Interface edits in a nanobody designed against an Imm10 family immunity protein

Target, an Imm10 family immunity protein from the Telluria group: MNEELVANKVSFEEDDAMAVFAFCADEGQSAKYLMLQYPLQTDEQDRRLGLDGLYIERDDQTFGCYRGVESIRRIADRIEIDLNAEGKRRLKVGRMVIVPVHWGSVIDQGLTRLAELSDGEYNVQFQ

Starting binder, a nanobody (VHH): QVQLVESGGGVVQPGRSLRLSCAASGFESRILILGWYRQAPGKQRELVARILMLFSGTNYADSVKGRFTISRDNSKNTMYLQMNSLKPEDTAVYYCAARAYSGGQPPKQYWGQGTQVTVSS

The site lies mostly on the target's strands, with adjoining loops at its edges. The binder's CDR2 sets Phe55 against target residues Lys9 to Ser11 and Ala22 to Cys24. In CDR1, Arg30 pairs with target Glu13 and Asp15. In CDR3, Arg99 pairs with target Glu57, and Tyr101 meets target Asp15 and Met18.

Residues are numbered sequentially along each chain, not by an antibody scheme. Every structure and binding effect described here is a computational prediction, not a measurement. Each candidate is made from, and compared with, the current lead, which is initially the starting binder.

Candidate 1. In terms of predicted binding, L54V/G103D makes the binder inferior to the current lead. Binder Leu54 originally rests against target Glu13 and Val20, while Gly103 grazes target Ala17. The edited binder cannot be placed reliably, so its contacts are unknown. Valine has less reach than leucine, and aspartate brings negative charge toward an acidic stretch of the target, so either edit could be responsible.

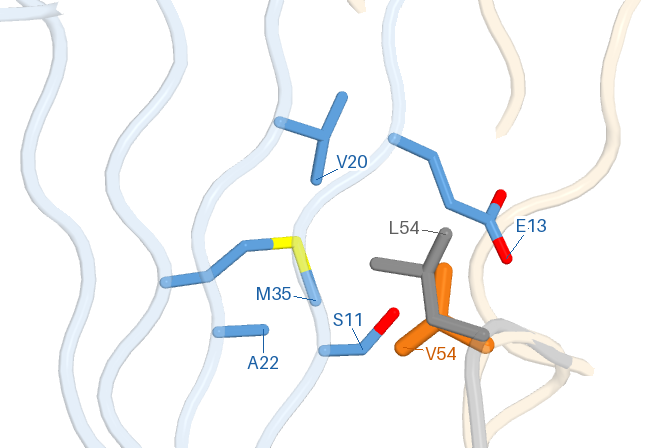
The L54V edit, with the old side chain in gray, the new one in orange, and target Ser11, Glu13, Val20, Ala22 and Met35 in blue. Throughout, dashed lines are the polar contacts of just the one model drawn; the text goes by what most predictions agree on, which may be fewer bonds.

Candidate 2. Given R99L, the binder is expected to bind the target worse than the current lead. Binder Arg99 forms a salt bridge with target Glu57 and a hydrogen bond to target Tyr55. A leucine side chain can supply neither, which may explain why the model finds no dependable arrangement for this complex.

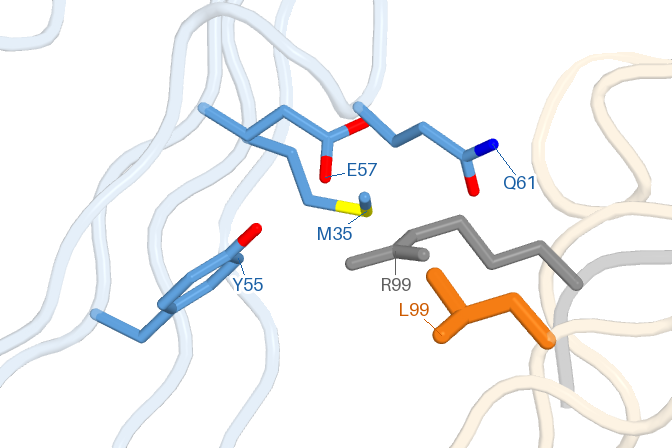
The R99L edit, with target Met35, Tyr55, Glu57 and Gln61.

Candidate 3. The computed effect of R99I/Y101V is reduced target engagement relative to the current lead. Along with the arginine, the binder gives up Tyr101, which hydrogen-bonds to target Asp15 and lies against target Met18. No trustworthy pose emerges. Short, branched hydrocarbons seem poor substitutes for long side chains with polar tips, although the two effects cannot be separated.

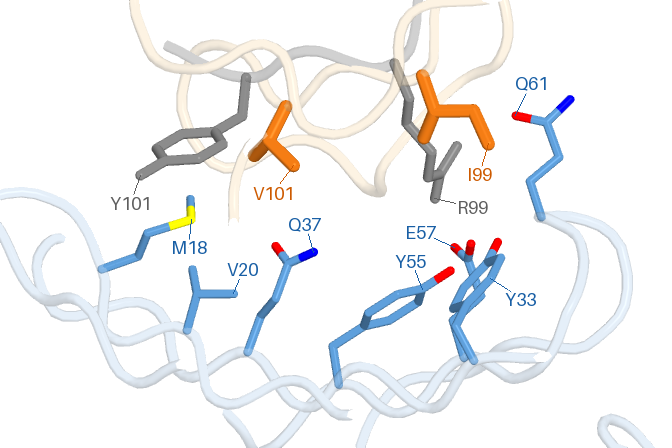
The R99I/Y101V edits, with target Met18, Val20, Tyr55 and Glu57 among the surrounding residues.

Candidate 4. The predicted binding outcome for N59I/R99T, compared with the current lead, is a loss. Before the edits, binder Asn59 sits against target Ala31 and Arg99 pairs with target Glu57; afterward, the binder's position is uncertain. Threonine is polar but short and uncharged, so the missing salt bridge is again a plausible cause. Ile59 may also contribute.

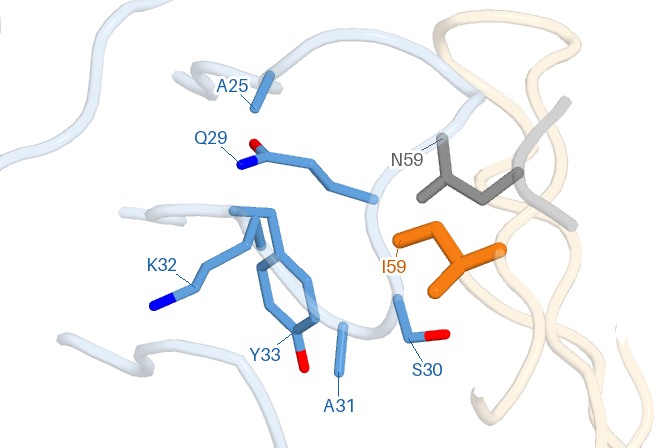
The N59I edit, near target Ala25 and Gln29 to Tyr33.

Candidate 5. If G103L/P107L is applied, modelled binding goes up sharply. Binder Gly103 only brushes target Ala17, whereas Leu103 packs against target loop residues Asp16, Ala17 and Gln41. Pro107 has slight contact with target Gln37 and Tyr66, whereas Leu107 settles on target Tyr55. Binder Tyr101 also gains packing against target Asp15 and Val20. The leucines probably fill space that CDR3 had left open, though neither can be credited alone. This candidate becomes the current lead.

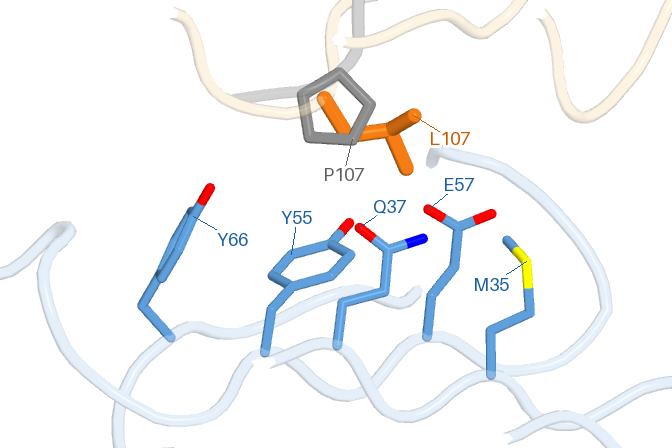
The P107L edit, with target Met35, Gln37, Tyr55, Glu57 and Tyr66.

Candidate 6. For binding the target, F55Q is predicted to make the binder far inferior to the current lead. The ring of binder Phe55 covers target Lys9, Val10 and Ser11 on one strand and Ala22, Phe23 and Cys24 on another. With glutamine there, the complex cannot be modelled with confidence. A flexible amide presumably cannot replace a broad, nonpolar face lying across the strands, and Phe55 is kept.

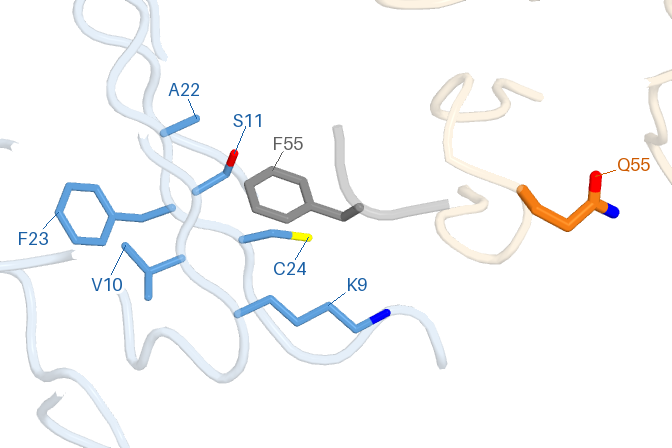
The F55Q variant laid onto the earlier design's pose, with target Lys9 to Ser11 and Ala22 to Cys24.

Candidate 7. Given G57V, the binder is expected to bind better than the current lead. Binder Gly57 scarcely reaches target Glu27, but Val57 lies against target Lys9, Cys24 and Asp26, apparently extending the patch covered by Phe55. Hydrogen bonds also appear from binder Asn59 to the backbone of target Ala31, and between the backbones of binder Tyr60 and target Gln29. Binder Leu32 picks up target Val20. The edit is carried forward.

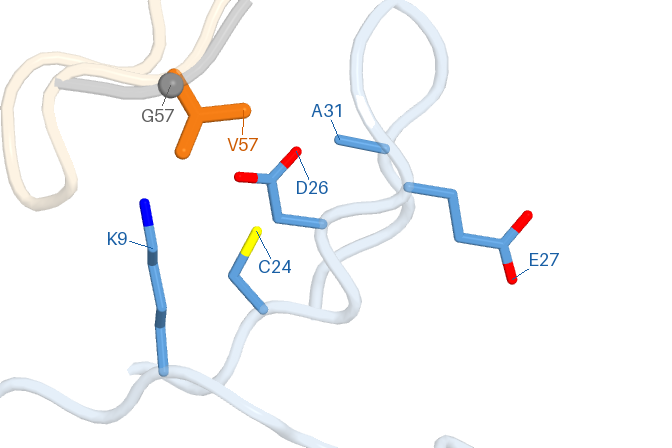
The G57V edit, with target Lys9, Cys24, Asp26, Glu27 and Ala31.

Candidate 8. With R99L, now in the updated background, predicted target engagement is reduced relative to the current lead. Binder Arg99 packs against target Glu57 and Gln61 and pairs with the glutamate's charge. Leu99 only skims target Met35 and Glu57. The arginine's reach and charge evidently still matter despite the added packing elsewhere, and the edit is dropped.

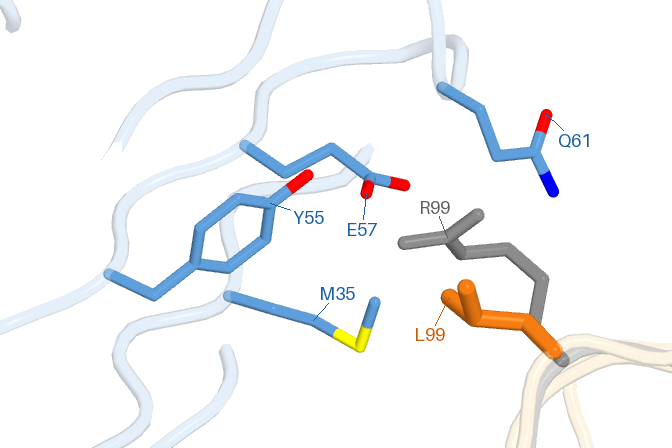
The R99L edit, beside target Met35, Tyr55, Glu57 and Gln61.

Candidate 9. Against the current lead, the computed binding outcome for L107P/Q109Y is a loss. Binder Leu107 contacts target Gln37 and Tyr55; the restored proline keeps Gln37, trades Tyr55 for Met18 and hydrogen-bonds through its backbone to target Tyr66. Tyr109 retains the glutamine's contact with target Gln61 and adds packing and a hydrogen bond to target Glu57. Other contacts appear too, but binder Arg99 and Tyr101 lose their packing on target Gln61 and Val20, respectively. The new contacts seemingly fail to repay those lost, and neither edit is kept.

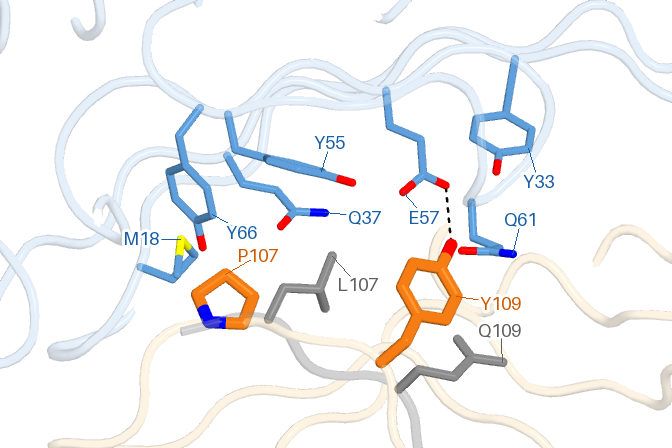
The L107P/Q109Y edits, with neighbors including target Met18, Gln37, Tyr55, Glu57, Gln61 and Tyr66.

Candidate 10. If I33L/Y101L is applied, predicted binding falls far below that of the current lead. Binder Ile33 rests on target Tyr33, while Leu33 merely grazes target Met35. Tyr101 hydrogen-bonds to target Asp15 and packs against Asp15, Ala17, Met18 and Val20, of which Leu101 keeps only Met18. Contacts shift elsewhere, including loss of the hydrogen bond from binder Asn59 to target Ala31. Both edited positions lose packing, so both may share the cost.

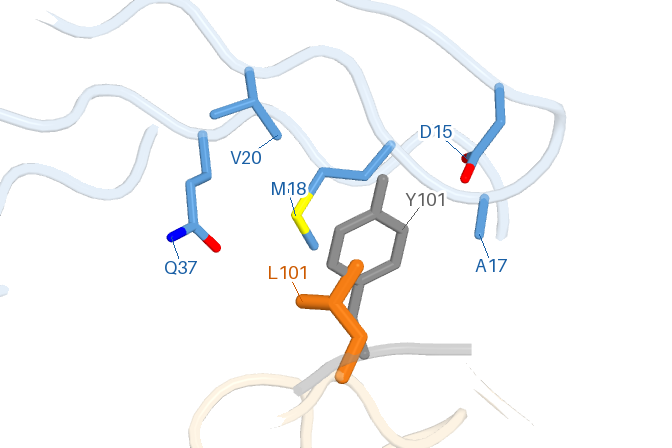
The Y101L edit, with target Asp15, Ala17, Met18, Val20 and Gln37.

Candidate 11. In modelled binding, Q109Y alone leaves the binder inferior to the current lead. Glutamine and tyrosine both lie against target Gln61, so the contacts do not explain the difference. The result does suggest that the loss in candidate 9 need not come entirely from the proline. Binder Gln109 stays.

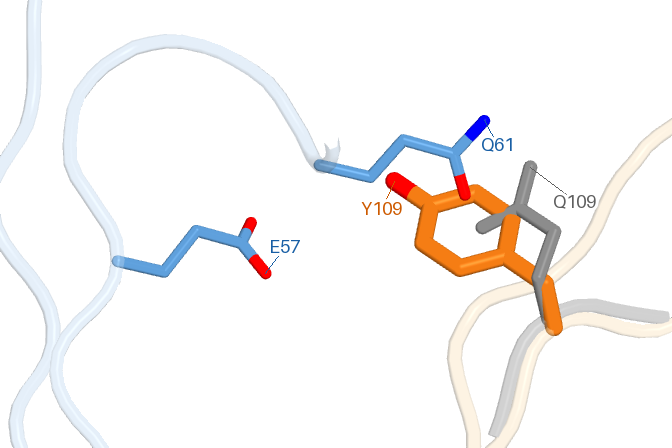
The Q109Y edit, with target Glu57 and Gln61.

Candidate 12. Given S56D/T58L, the binder is predicted to bind better than the current lead. Neither serine nor aspartate at binder position 56 makes a lasting contact with the target. Thr58 lightly touches target Gly28, Gln29 and Ser30, and Leu58 is similarly peripheral to Gln29 and Ser30. These contacts offer no clear reason for the gain, though an indirect effect on the shape of CDR2 is possible. Both edits enter the current lead.

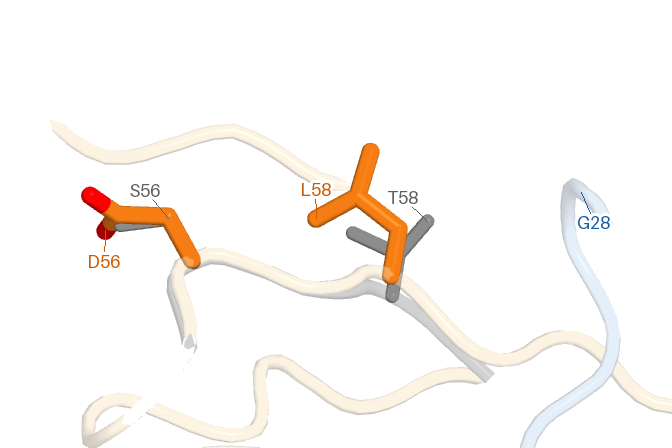
The S56D/T58L edits, with target Gly28.

Candidate 13. The modelled effect of V57R/Y101L is greatly reduced engagement relative to the current lead. Binder Arg57 keeps the valine's contacts with target Cys24 and Asp26, exchanges Lys9 for Glu27, and hydrogen-bonds to target Asn8 and the backbone of Ala25 and Asp26. Leu101 holds target Ala17 and Met18 but loses Asp15 and Val20. Among other shifts, binder Phe55 loses target Ser11. The large drop shared with candidate 10 casts suspicion on Y101L without isolating it, and both edits are discarded.

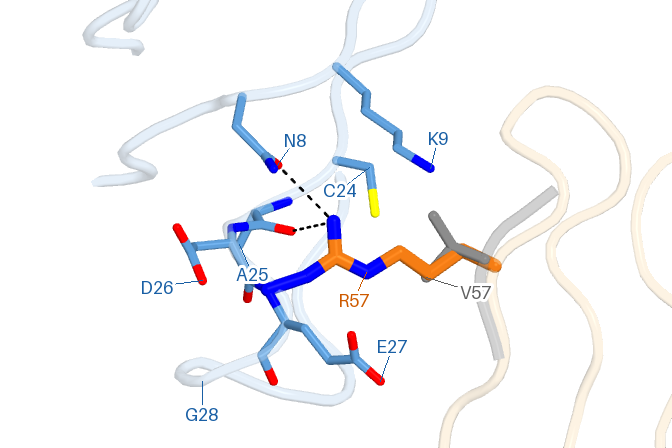
The V57R edit, with target Asn8, Lys9 and Cys24 to Gly28.

Candidate 14. The predicted binding outcome for L52I, compared with the current lead, is essentially neutral. Either isomer packs against target Tyr33, while nearby binder Leu54 exchanges target Glu13 for Val20. This position appears to tolerate different branching in a nonpolar side chain of the same size. The current lead retains Leu52.

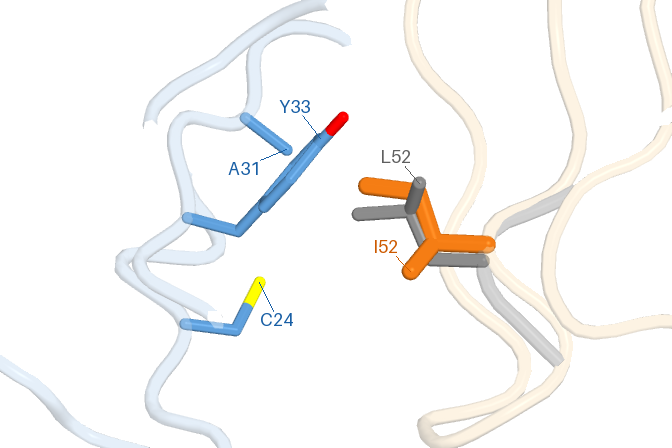
The L52I edit, with target Cys24, Ala31 and Tyr33.

Candidate 15. If R30N/L58S is applied to the current lead, binding is expected to go down. The salt bridge from binder Arg30 to target Glu13 gives way to a hydrogen bond from Asn30 to target Asp15. Ser58, like the leucine, only brushes the target loop around Gln29 and Ser30. Losing a charge pair is a reasonable explanation, but a cost at position 58 cannot be excluded. Neither edit is retained.

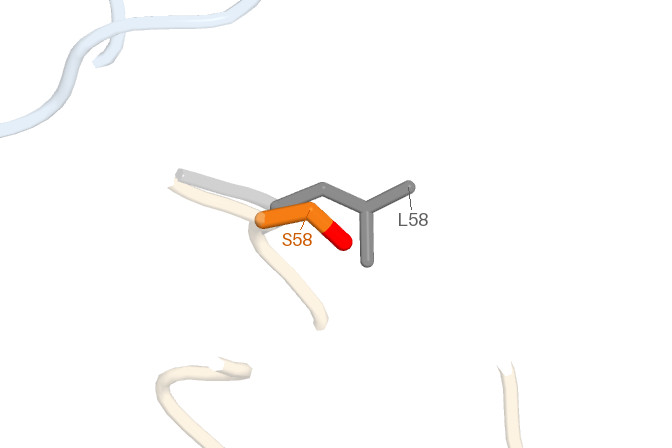
The L58S edit, with no target residue close enough to be drawn.

Candidate 16. In terms of computed binding, Y101L/L103D makes the binder inferior to the current lead. Of the tyrosine's partners, binder Leu101 again keeps only target Met18. Asp103 makes no stable contact where Leu103 lay against target Asp16, Ala17 and Gln41, perhaps because Asp16 repels it. New packing between binder Pro106 and target Tyr66 apparently does not compensate, and the candidate is set aside.

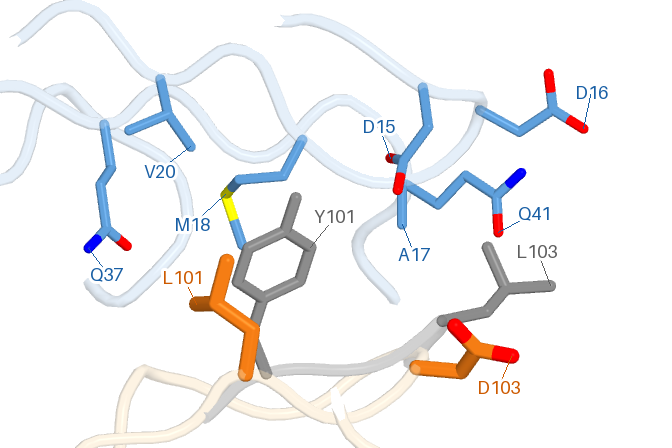
The Y101L/L103D edits, with target Asp15 to Met18, Val20, Gln37 and Gln41.

Candidate 17. Given L52I/L58T, the binder is predicted to bind worse than the current lead. Binder Ile52 preserves the contact with target Tyr33, and Thr58 stays marginal, skimming target Gly28 to Ala31. Binder Leu32 and Leu54 lose their packing on target Met35 and Glu13, respectively. Because L52I alone is neutral, the return to threonine is the likelier cause. A preference for Leu58 would also fit candidates 12 and 15, although its own contacts do not show why.

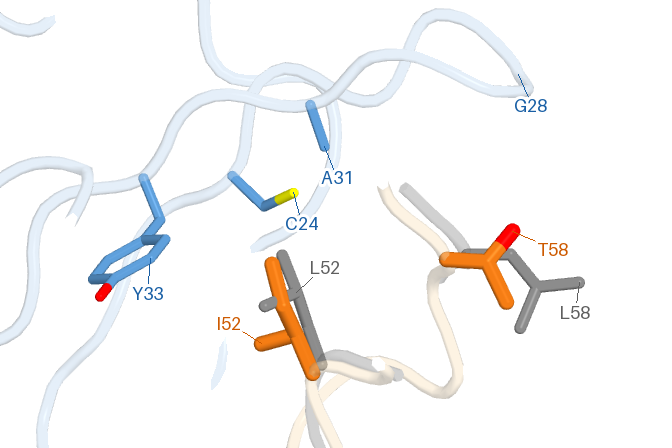
The L52I/L58T edits, with target Cys24, Gly28, Ala31 and Tyr33.

The best design overall is candidate 12, which carries S56D/G57V/T58L/G103L/P107L. It is predicted to bind far better than the starting binder, and its interface is modelled with confidence.

Final binder sequence: QVQLVESGGGVVQPGRSLRLSCAASGFESRILILGWYRQAPGKQRELVARILMLFDVLNYADSVKGRFTISRDNSKNTMYLQMNSLKPEDTAVYYCAARAYSLGQPLKQYWGQGTQVTVSS

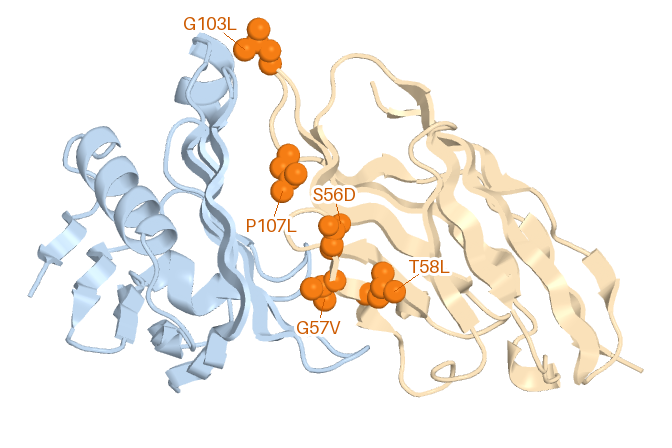
The whole final complex, with the target in pale blue, the binder in pale orange and the side chains that differ from the start as orange spheres.

The predictions favor a binder that covers the target's strands with nonpolar side chains and meets its acidic residues with long polar ones. In CDR2, they favor an aromatic Phe55 across target Lys9 to Ser11 and Ala22 to Cys24, with a compact Val57 beside it on target Lys9, Cys24 and Asp26. Binder position 52 accepts leucine or isoleucine against target Tyr33, which Ile33 also contacts. Asp56 and Leu58 are favored as a pair, with more evidence for the leucine, despite little direct contact.

In CDR3, the predictions favor Arg99 for its salt bridge to target Glu57, and Tyr101 for combining a hydrogen bond to target Asp15 with ring packing on Ala17, Met18 and Val20. Leucines at binder positions 103 and 107 together extend the interface to target Asp16, Gln41 and Tyr55. In CDR1, Arg30 opposite target Glu13 appears worth keeping, although it is never edited alone.

The clearest edits to avoid are F55Q, R99L and Q109Y, each of which lowers predicted binding by itself. Aliphatic replacements for Tyr101 and aspartate at binder position 103 also fare poorly, though always alongside another edit. Extra hydrogen bonds do not by themselves signal a better design. The predicted gains that the contacts can explain come from placing nonpolar side chains where glycine or proline hardly reaches the target, while leaving the aromatic and charged anchors in place.